# Design review: a minibinder against an Acidobacteriota DUF1579 protein

The target is a DUF1579 domain-containing protein from an Acidobacteriota bacterium.

Target sequence: MNSTRARICRFLCLILVLGVCTQGSGQQDTANAPLRLLDHLAGKWAMTGTLGGKPTTHDVEAEWILNREYLHLHEVSRKKKANGAPVYEAIVFIGWDPKAQQFACLWLDSTEAWDFTAHGIMRGKPIGTSIPLVFTVSPSEAFHTTFIYQENNKTWRLLIEDVTNGKSNRFADVRLTPLL

Starting binder sequence: MVDGLSDSLRAKMKRYFVAKARGDDAGARAVLRLMTPQARYFLLQLVDPDEIEDEDDPDYPIVRR

Predicted structure:
């Protein structure tokens, strides 16, 4: 005997359906954007520029591994030791942490640090077309490693800045250009 | 725009050399862990006598002297 309540319930259900549709679209786009940015880094690259003011050339090959959960980079200096081994080699893992909404990076290299602790994991939130990775030294000092995608020519810039007491010093400025 | 080494990084490099001179390998490694991978690479190139035997690298001309 009360058709008014039945009509109100149907009206509320219609409102809920519209709200659900709009929410779903936005969440999917946000969830995929960091992975799409990392996907632009996949490929073979020549890394050229300066490191501590010295000219540097490395070769980089980046590929998705472990069911596309991590981007794996293999970086090798073109400069060799007297015995023919590269003077620098790195194996780098970059992933997206969806719970923390940030990139995470483990950088293993031939510099004898042997740091297997969580302290060595760099993290950062996306900024535009950039992958920022922060290495905290102390409350007053951090290194900022930033991969910056250049959409117009499909290259990357890698900057490393030493930020101490709010003052920034550019330690490295290198380009990644395709090797084909 | 400022390039090269900060005062903080230069101080870490000095600490590294002091530790190595004392035979304190653990102390030297602790200093390396206060640096990004690329900064460690730069530092170790300065002390490694096994660098490229040929100064004329065709891919990377070296300005000397």
């Amino acid at each position: 005997m009360n058709s008014t309540r039945a009509r109100i319930c149907r009206f509320l259900c219609l409102i809920l359906v519209l709200g659900v549709c709009t929410q779903g679209s936005g969440q999917q786009d946000t969830a995929n954007a960091p992975l799409r940015l990392l996907d632009h880094l996949a490929g073979k690259w020549a890394m050229t520029g300066t490191l501590g003011g010295k000219p540097t050339t490395h070769d980089v090959e980046a590929e998705w591994i472990l069911n596309r959960e991590y981007l794996h980079l293999h970086e090798v200096s073109r400069k060799k030791k007297a015995n023919g081994a590269p003077v620098y080699e790195a194996i780098v893992f970059i992933g997206w942490d969806p719970k923390a909404q940030q990139f995470a990076c483990l950088w293993l290299d031939s510099t004898e640090a042997w740091d297997f602790t969580a302290h060595g994991i760099m993290r950062g939130k996306p900024i535009g077309t950039s992958i920022p990775l922060v290495f905290t030294v102390s409350p007053s000092e951090a290194f900022h490693t930033t991969f910056i995608y250049q959409e117009n020519n499909k290259t990357w810039r890698l900057l490393i800045e030493d930020v101490t007491n709010g003052k920034s010093n550019r330690f490295a400025d290198v380009r990644l250009t395709p090797l084909l | 725009m400022v390039d090269g080494l900060s005062d903080s990084l230069r101080a870490k490099m000095k600490r590294y050399f002091v530790a190595k001179a004392r035979g304190d390998d653990a102390g030297a490694r602790a200093v390396l862990r206060l640096m990004t991978p690329q900064a460690r690479y730069f530092l170790l190139q300065l002390v490694d006598p096994d660098e490229i035997e040929d100064e004329d690298d065709p891919d990377y001309p070296i300005v000397r002297r």

All structures and binding changes described here are computational predictions, not experimental observations.

## P37V/Q38F/I52Y/D59E

In binder helix 3, P37 rests on target W107 and Q38 on target L51 and I160, while loop residues I52 and D59 have no stable partner. The variant is expected to be a much weaker binder and is dropped. It cannot be placed reliably on the target. The helix 3 replacements are the likelier cause, since they alter existing contacts.

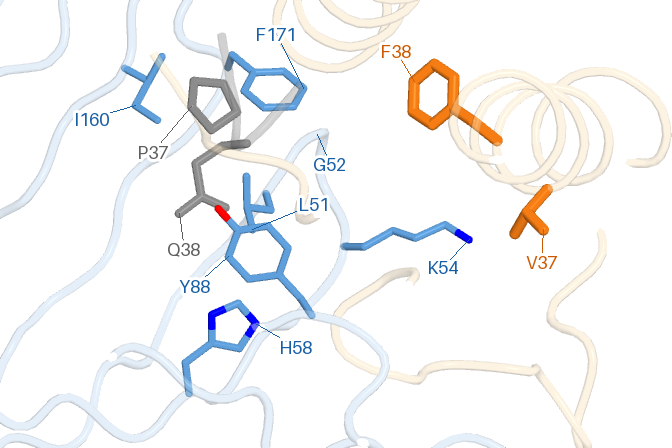
Q38F and P37V laid onto the parent's pose near target L51, Y88 and I160, with old side chains gray, new ones orange and target residues blue. Throughout, dashed lines are the polar contacts of just the one model drawn; a bond that most other predictions lack is treated as absent in the text.

## L5I/R29I/L34V/Y41W

Binder loop residue L5 touches target F171. In helix 2, R29 hydrogen-bonds to the target E112 backbone and L34 meets target V137. In helix 3, Y41 lies among target L51, H58, V87 and Y88, hydrogen-bonding to H58. These replacements are expected to reduce affinity sharply and are rejected. No dependable complex emerges, and because each changes an interface residue, the blame cannot be assigned.

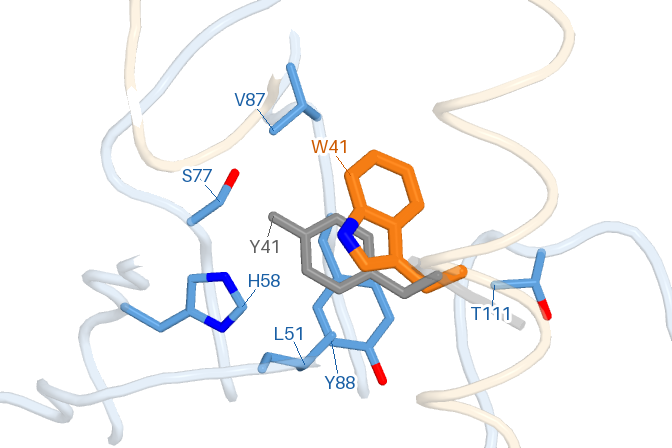
Y41W beside target L51, H58, V87 and Y88.

## K12A/R29N

K12, in binder helix 1, forms a salt bridge with target E141, and R29 reaches the target loop from E112 to W114. The pair is predicted to be harmful, so the parent sequence stands. Binder A12 has no lasting contact, N29 only grazes target E112, and R33 and L34 also lose contacts. The shorter, uncharged side chains probably cannot span the distances that lysine and arginine do.

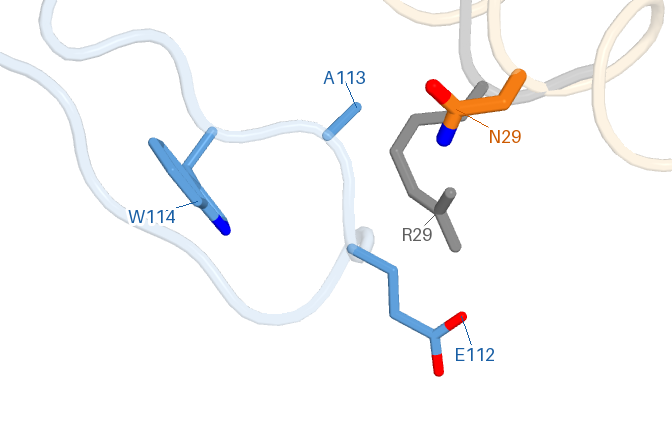
R29N next to target E112, A113 and W114.

## T36Y/L44K/L46Y/D50W

Binder T36, in the loop before helix 3, touches target F135 and F143. Within that helix, L44 meets target T111 and L46 brushes target K54; loop residue D50 has no stable partner. The variant is expected to leave affinity about unchanged and is not adopted.

Binder Y36 extends to target W107, M122 and I160 and hydrogen-bonds to target T145, while K44 forms a salt bridge with target E112. However, the binder's N-terminus lets go of target R170, which may offset these additions.

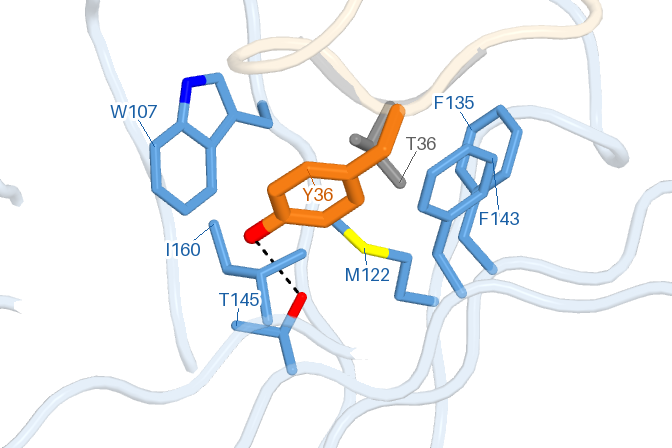
T36Y among target W107, M122, F135, F143, T145 and I160.

## P37V/A39L

Near the start of binder helix 3, P37 contacts target W107 and A39 contacts target F171. Replacing both is predicted to be very harmful, and neither change is kept. The binder has no trustworthy bound position. Valine may lose the backbone restraint that proline gives the start of a helix, or leucine may crowd the interface.

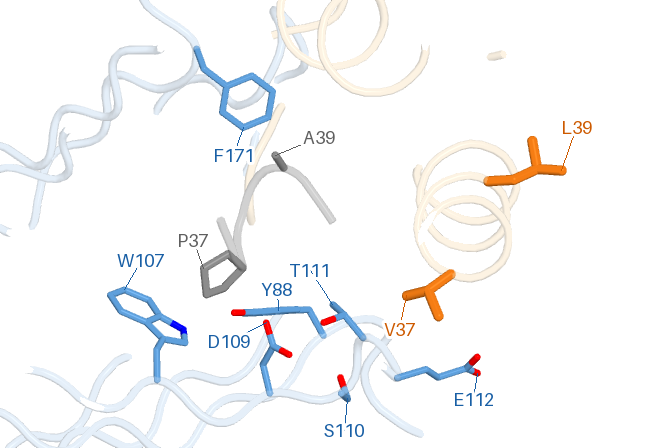
P37V and A39L superimposed on the parent's pose, with target W107, D109 and F171.

## Q38L/A39V

Binder Q38 lies against target L51 and I160, and A39 against target F171. This pair is predicted to be harmless but offers no advantage, leaving the parent sequence in place. L38 adds contacts with target Y88 and W107, and V39 with target F143, while the binder's N-terminus loses target R170. This largely nonpolar surface seems to accept moderate aliphatic side chains without rewarding them.

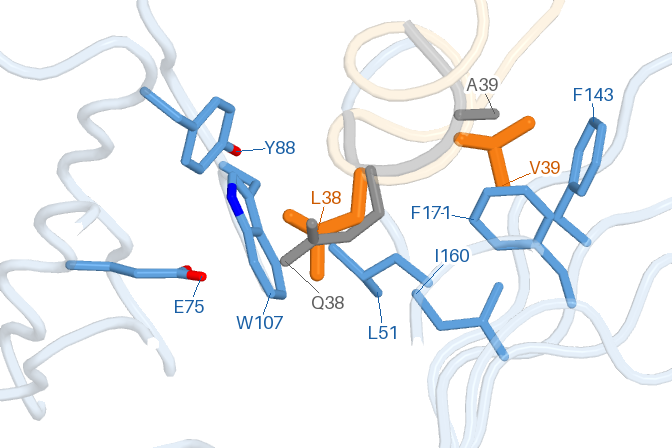
Q38L and A39V facing target L51, Y88, W107, F143, I160 and F171.

## P37I/I52V

Binder P37 sits on target W107, whereas I52 has no persistent contact. A much weaker binder is expected, and the variant is set aside. Its placement on the target is uncertain. As with valine, a β-branched residue at position 37 plausibly fails to reproduce proline's shape and rigidity, though I52V may contribute.

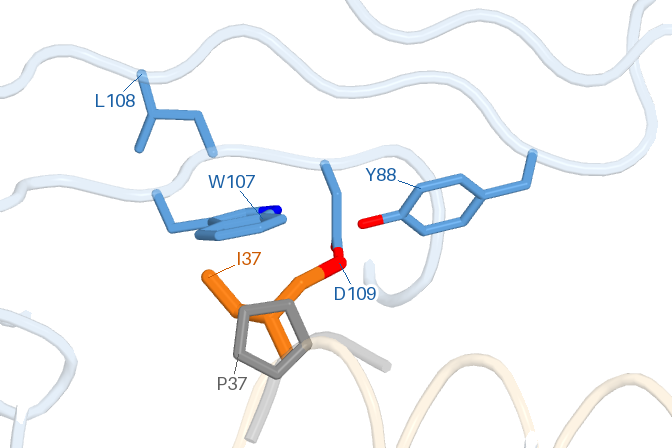
P37I near target Y88, W107 and D109.

## R33F/I52L

R33, in binder helix 2, hydrogen-bonds to the backbone of target A113 and W114 and touches target D115; I52 is unengaged. The replacements are predicted to be neutral and are not carried forward. F33 still leans on target A113 without those hydrogen bonds, and the L52 backbone bonds to target K79. The arginine's bonds appear dispensable, or else gains elsewhere compensate.

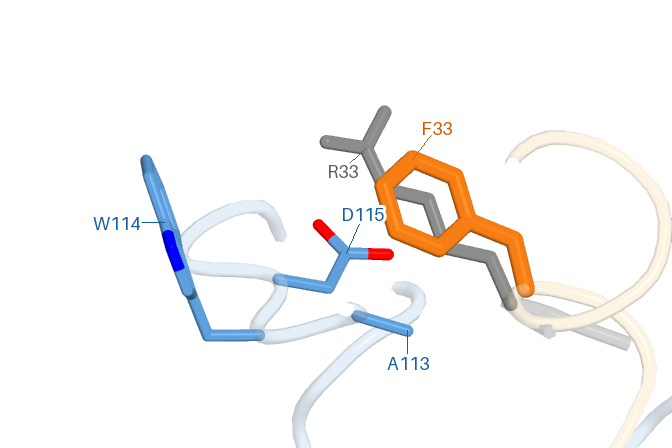
R33F alongside target A113, W114 and D115.

## L34V/D59Y

Binder L34, at the end of helix 2, touches target V137, and D59 has no regular partner. The variant is expected to reduce affinity greatly and is discarded. No reliable bound structure results. L34V is the more plausible cause, as valine is shorter than leucine and less favorable in a helix, but it is not tested alone.

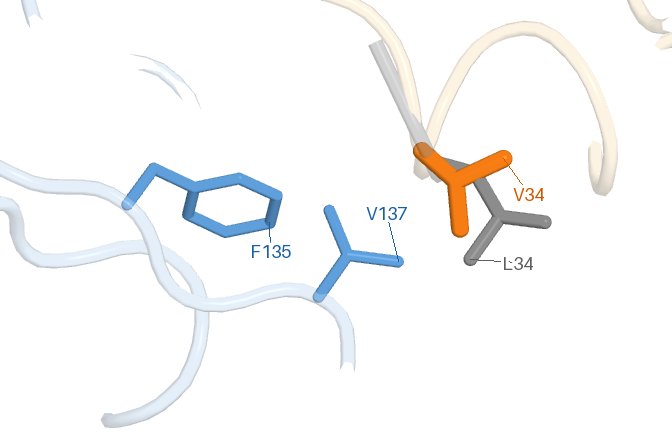
L34V opposite target F135 and V137.

## L9N/P37K/Q38M/Y41Q

L9, in binder helix 1, contacts target F171, while P37, Q38 and Y41 cover a target surface that includes W107, L51 and Y88. This set is predicted to be severely harmful and is not kept. The model finds no convincing arrangement of the two chains. Putting polar or charged groups at positions 9, 37 and 41 probably costs too much nonpolar packing.

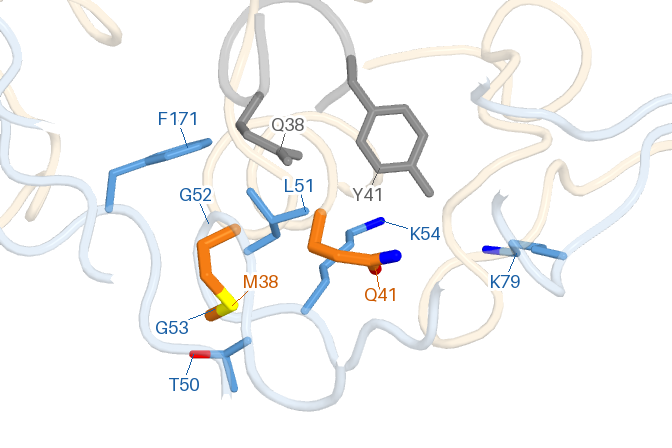
Y41Q and Q38M overlaid on the parent's pose, near target L51, G52, K54 and F171.

## R33S/L34M

Binder R33 holds the target backbone at A113 and W114, and L34 meets target V137. The variant is expected to be a far weaker binder, so the parent sequence remains. There is no credible pose to inspect. The tolerance of R33F/I52L casts suspicion on L34M, although serine may also be too small to cover target A113 as phenylalanine does.

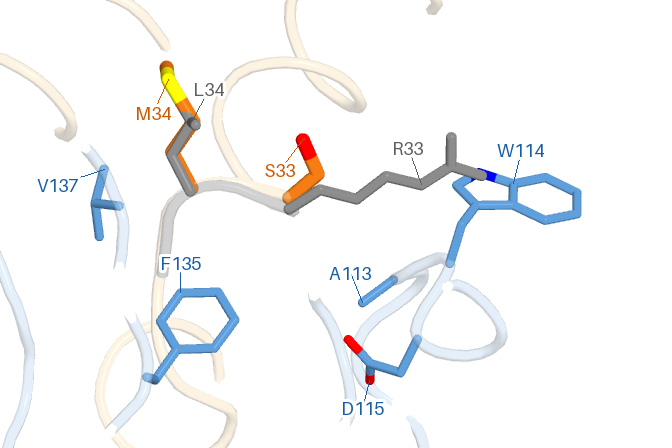
R33S and L34M with target A113, W114, F135 and V137.

## S8A/M35L

S8, in binder helix 1, hydrogen-bonds to target E141, and loop residue M35 only skims target F135 and F143. Together the replacements are expected to enhance affinity, and this variant becomes the parent sequence.

Binder L35 and A39 now both settle against target F143. A8 gives up the hydrogen bond and lightly touches target E141, D162 and T164. Better packing on the aromatic ring may explain the gain, perhaps aided by alanine's preference for helices.

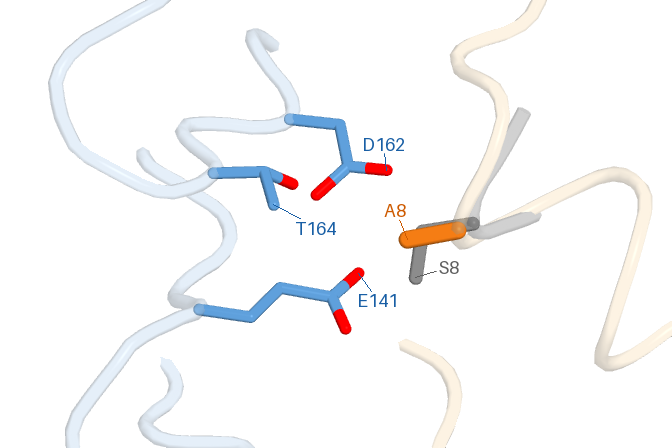
S8A near target E141, D162 and T164.

## R29K/L35E

Binder R29 bonds to the target E112 backbone, and the newly installed L35 rests on target F143. A large reduction in affinity is expected, and both replacements are rejected. The complex is no longer modelled with confidence. A carboxylate would likely be costly to bury against phenylalanine, and lysine may not reproduce arginine's contacts.

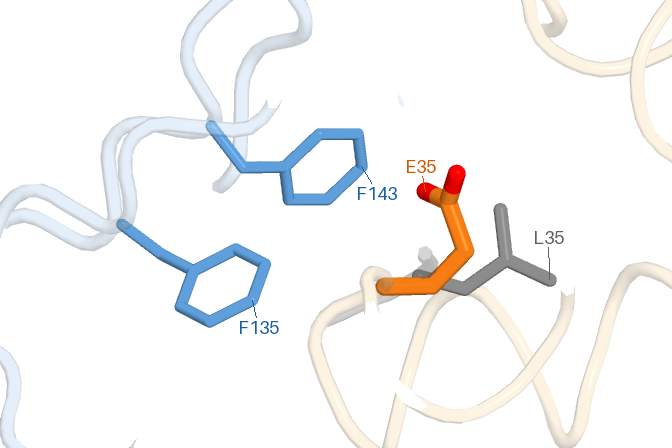
L35E beside target F135 and F143.

## L34F/L44I

Binder L34 contacts target V137, and L44 contacts target T111. The variant is expected to be a weaker binder and is not retained. F34 and I44 keep the same partners, so the contacts do not explain the loss.

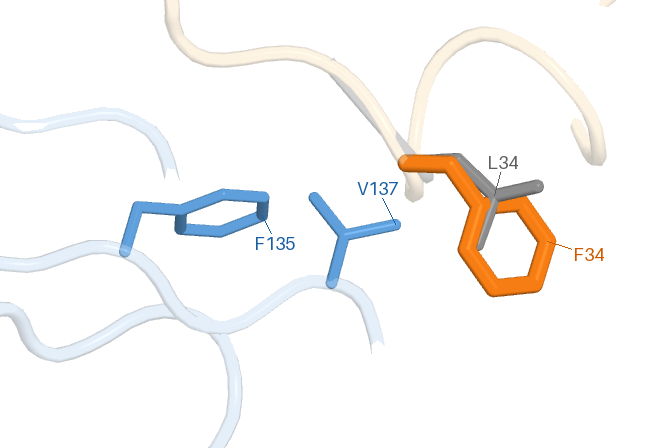
L34F facing target F135 and V137.

## Q38G/Q45Y/L46M/E51D

In the parent's helix 3, Q38 touches target L51, W107 and I160, Q45 has no stable partner, and L46 grazes target K54. Binder loop residue E51 brushes target K80 and V87. The combination is predicted to be helpful and becomes the new parent sequence.

Y45 lies against target V87, M46 engages target L51 and K54, and Y41 gains a hydrogen bond to target T56. Binder G38 and D51 make only faint contacts. Removing the side chain at position 38 may let the helix seat differently while its far end adds packing, but the contributions cannot be separated.

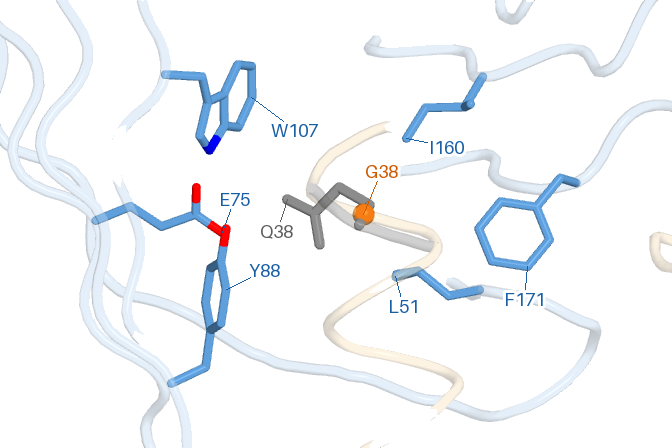
Q38G amid target L51, Y88, W107, I160 and F171.

## L9F/T36Y/A39L/Y41Q

Binder L9, T36 and A39 share the target's aromatic patch of F135, F143 and F171. Y41 touches target H58 and Y88 and bonds to target T56. These replacements are predicted to be strongly harmful and are dropped.

F9 scarcely reaches target F171, Q41 trades the bond to target T56 for one to H58, and the binder's N-terminus loses target R170. L39 keeps its partners, and Y36 again spreads widely. Since T36Y also occurs in a neutral variant, the other replacements are likelier causes, perhaps through poorer fit at positions 9 and 39 or loss of the ring at 41.

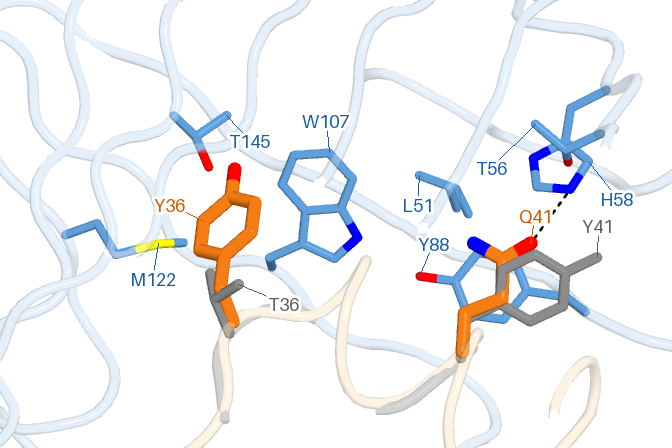
T36Y and Y41Q with target T56, H58, Y88, W107, M122 and T145.

## A19K/E53F

Neither A19, in binder helix 1, nor loop residue E53 makes a lasting target contact. The variant is expected to be a stronger binder, and both replacements are kept.

K19 and F53 also lack stable partners, so direct contacts do not explain the gain. Elsewhere, binder D3 forms a backbone hydrogen bond with target G52, L9 reaches target F143 and R33 rests on target A113. Meanwhile, binder M1 and G4 release target R170, and A39 leaves target F143. An indirect effect on the binder's conformation is possible.

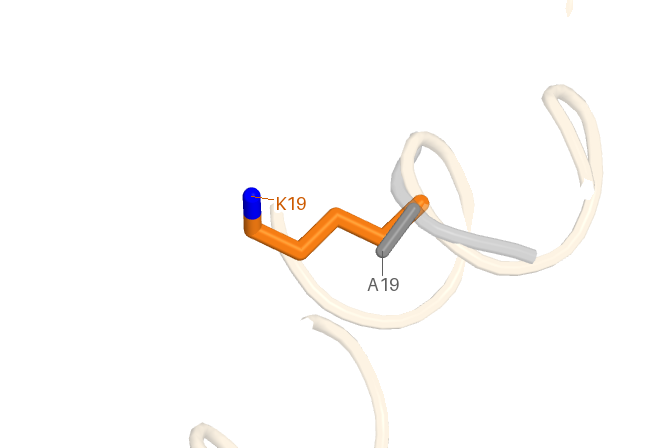
A19K, with no target residue close enough to be drawn.

## The design carrying S8A/A19K/M35L/Q38G/Q45Y/L46M/E51D/E53F

This is the best design overall. Its interface is modelled with confidence, and it is expected to be a much stronger binder than the starting design.

Final sequence: MVDGLSDALRAKMKRYFVKKARGDDAGARAVLRLLTPGARYFLLYMVDPDDIFDEDDPDYPIVRR

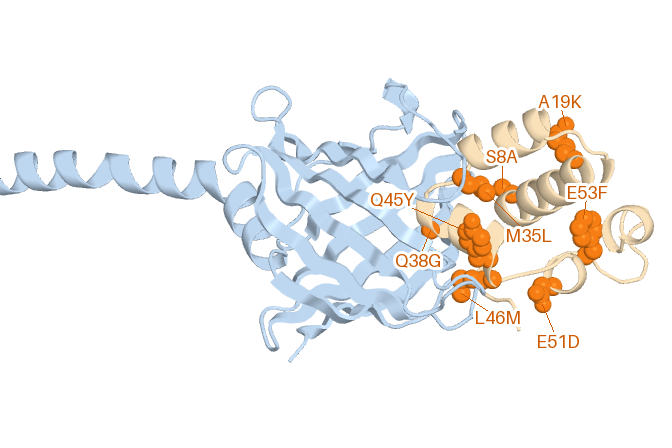
The whole final complex, with the target pale blue, the binder pale orange and side chains that differ from the start as orange spheres.

## What the target wants from a binder

The predictions favor closely fitting, mostly nonpolar side chains over target F135, V137, F143 and F171, supplied by binder L5, L9, L34, L35, T36, A39 and F42. They also favor keeping proline at 37 against target W107, leucine at 34, and tyrosine at 41 against target H58 and Y88. Every variant that changes one of these three positions is predicted to lose affinity, although each carries other replacements too.

Around this core, the modelled interface relies on long basic side chains: binder K12 pairs with target E141, R40 with target D109, and R29 bonds to the target E112 backbone. R40 is never varied, so its role rests on the structure alone. The favored helix 3 combines glycine at 38, tyrosine at 45 against target V87, and methionine at 46 against target L51 and K54.

The predictions argue against β-branched residues at binder positions 34 and 37, an acidic residue at 35, leucine at 39, and shortening K12 and R29 together. They give little reason to add bulk merely for more contact, since the variants carrying Y36 or L38/V39 touch more of the target at those positions without an expected gain in affinity.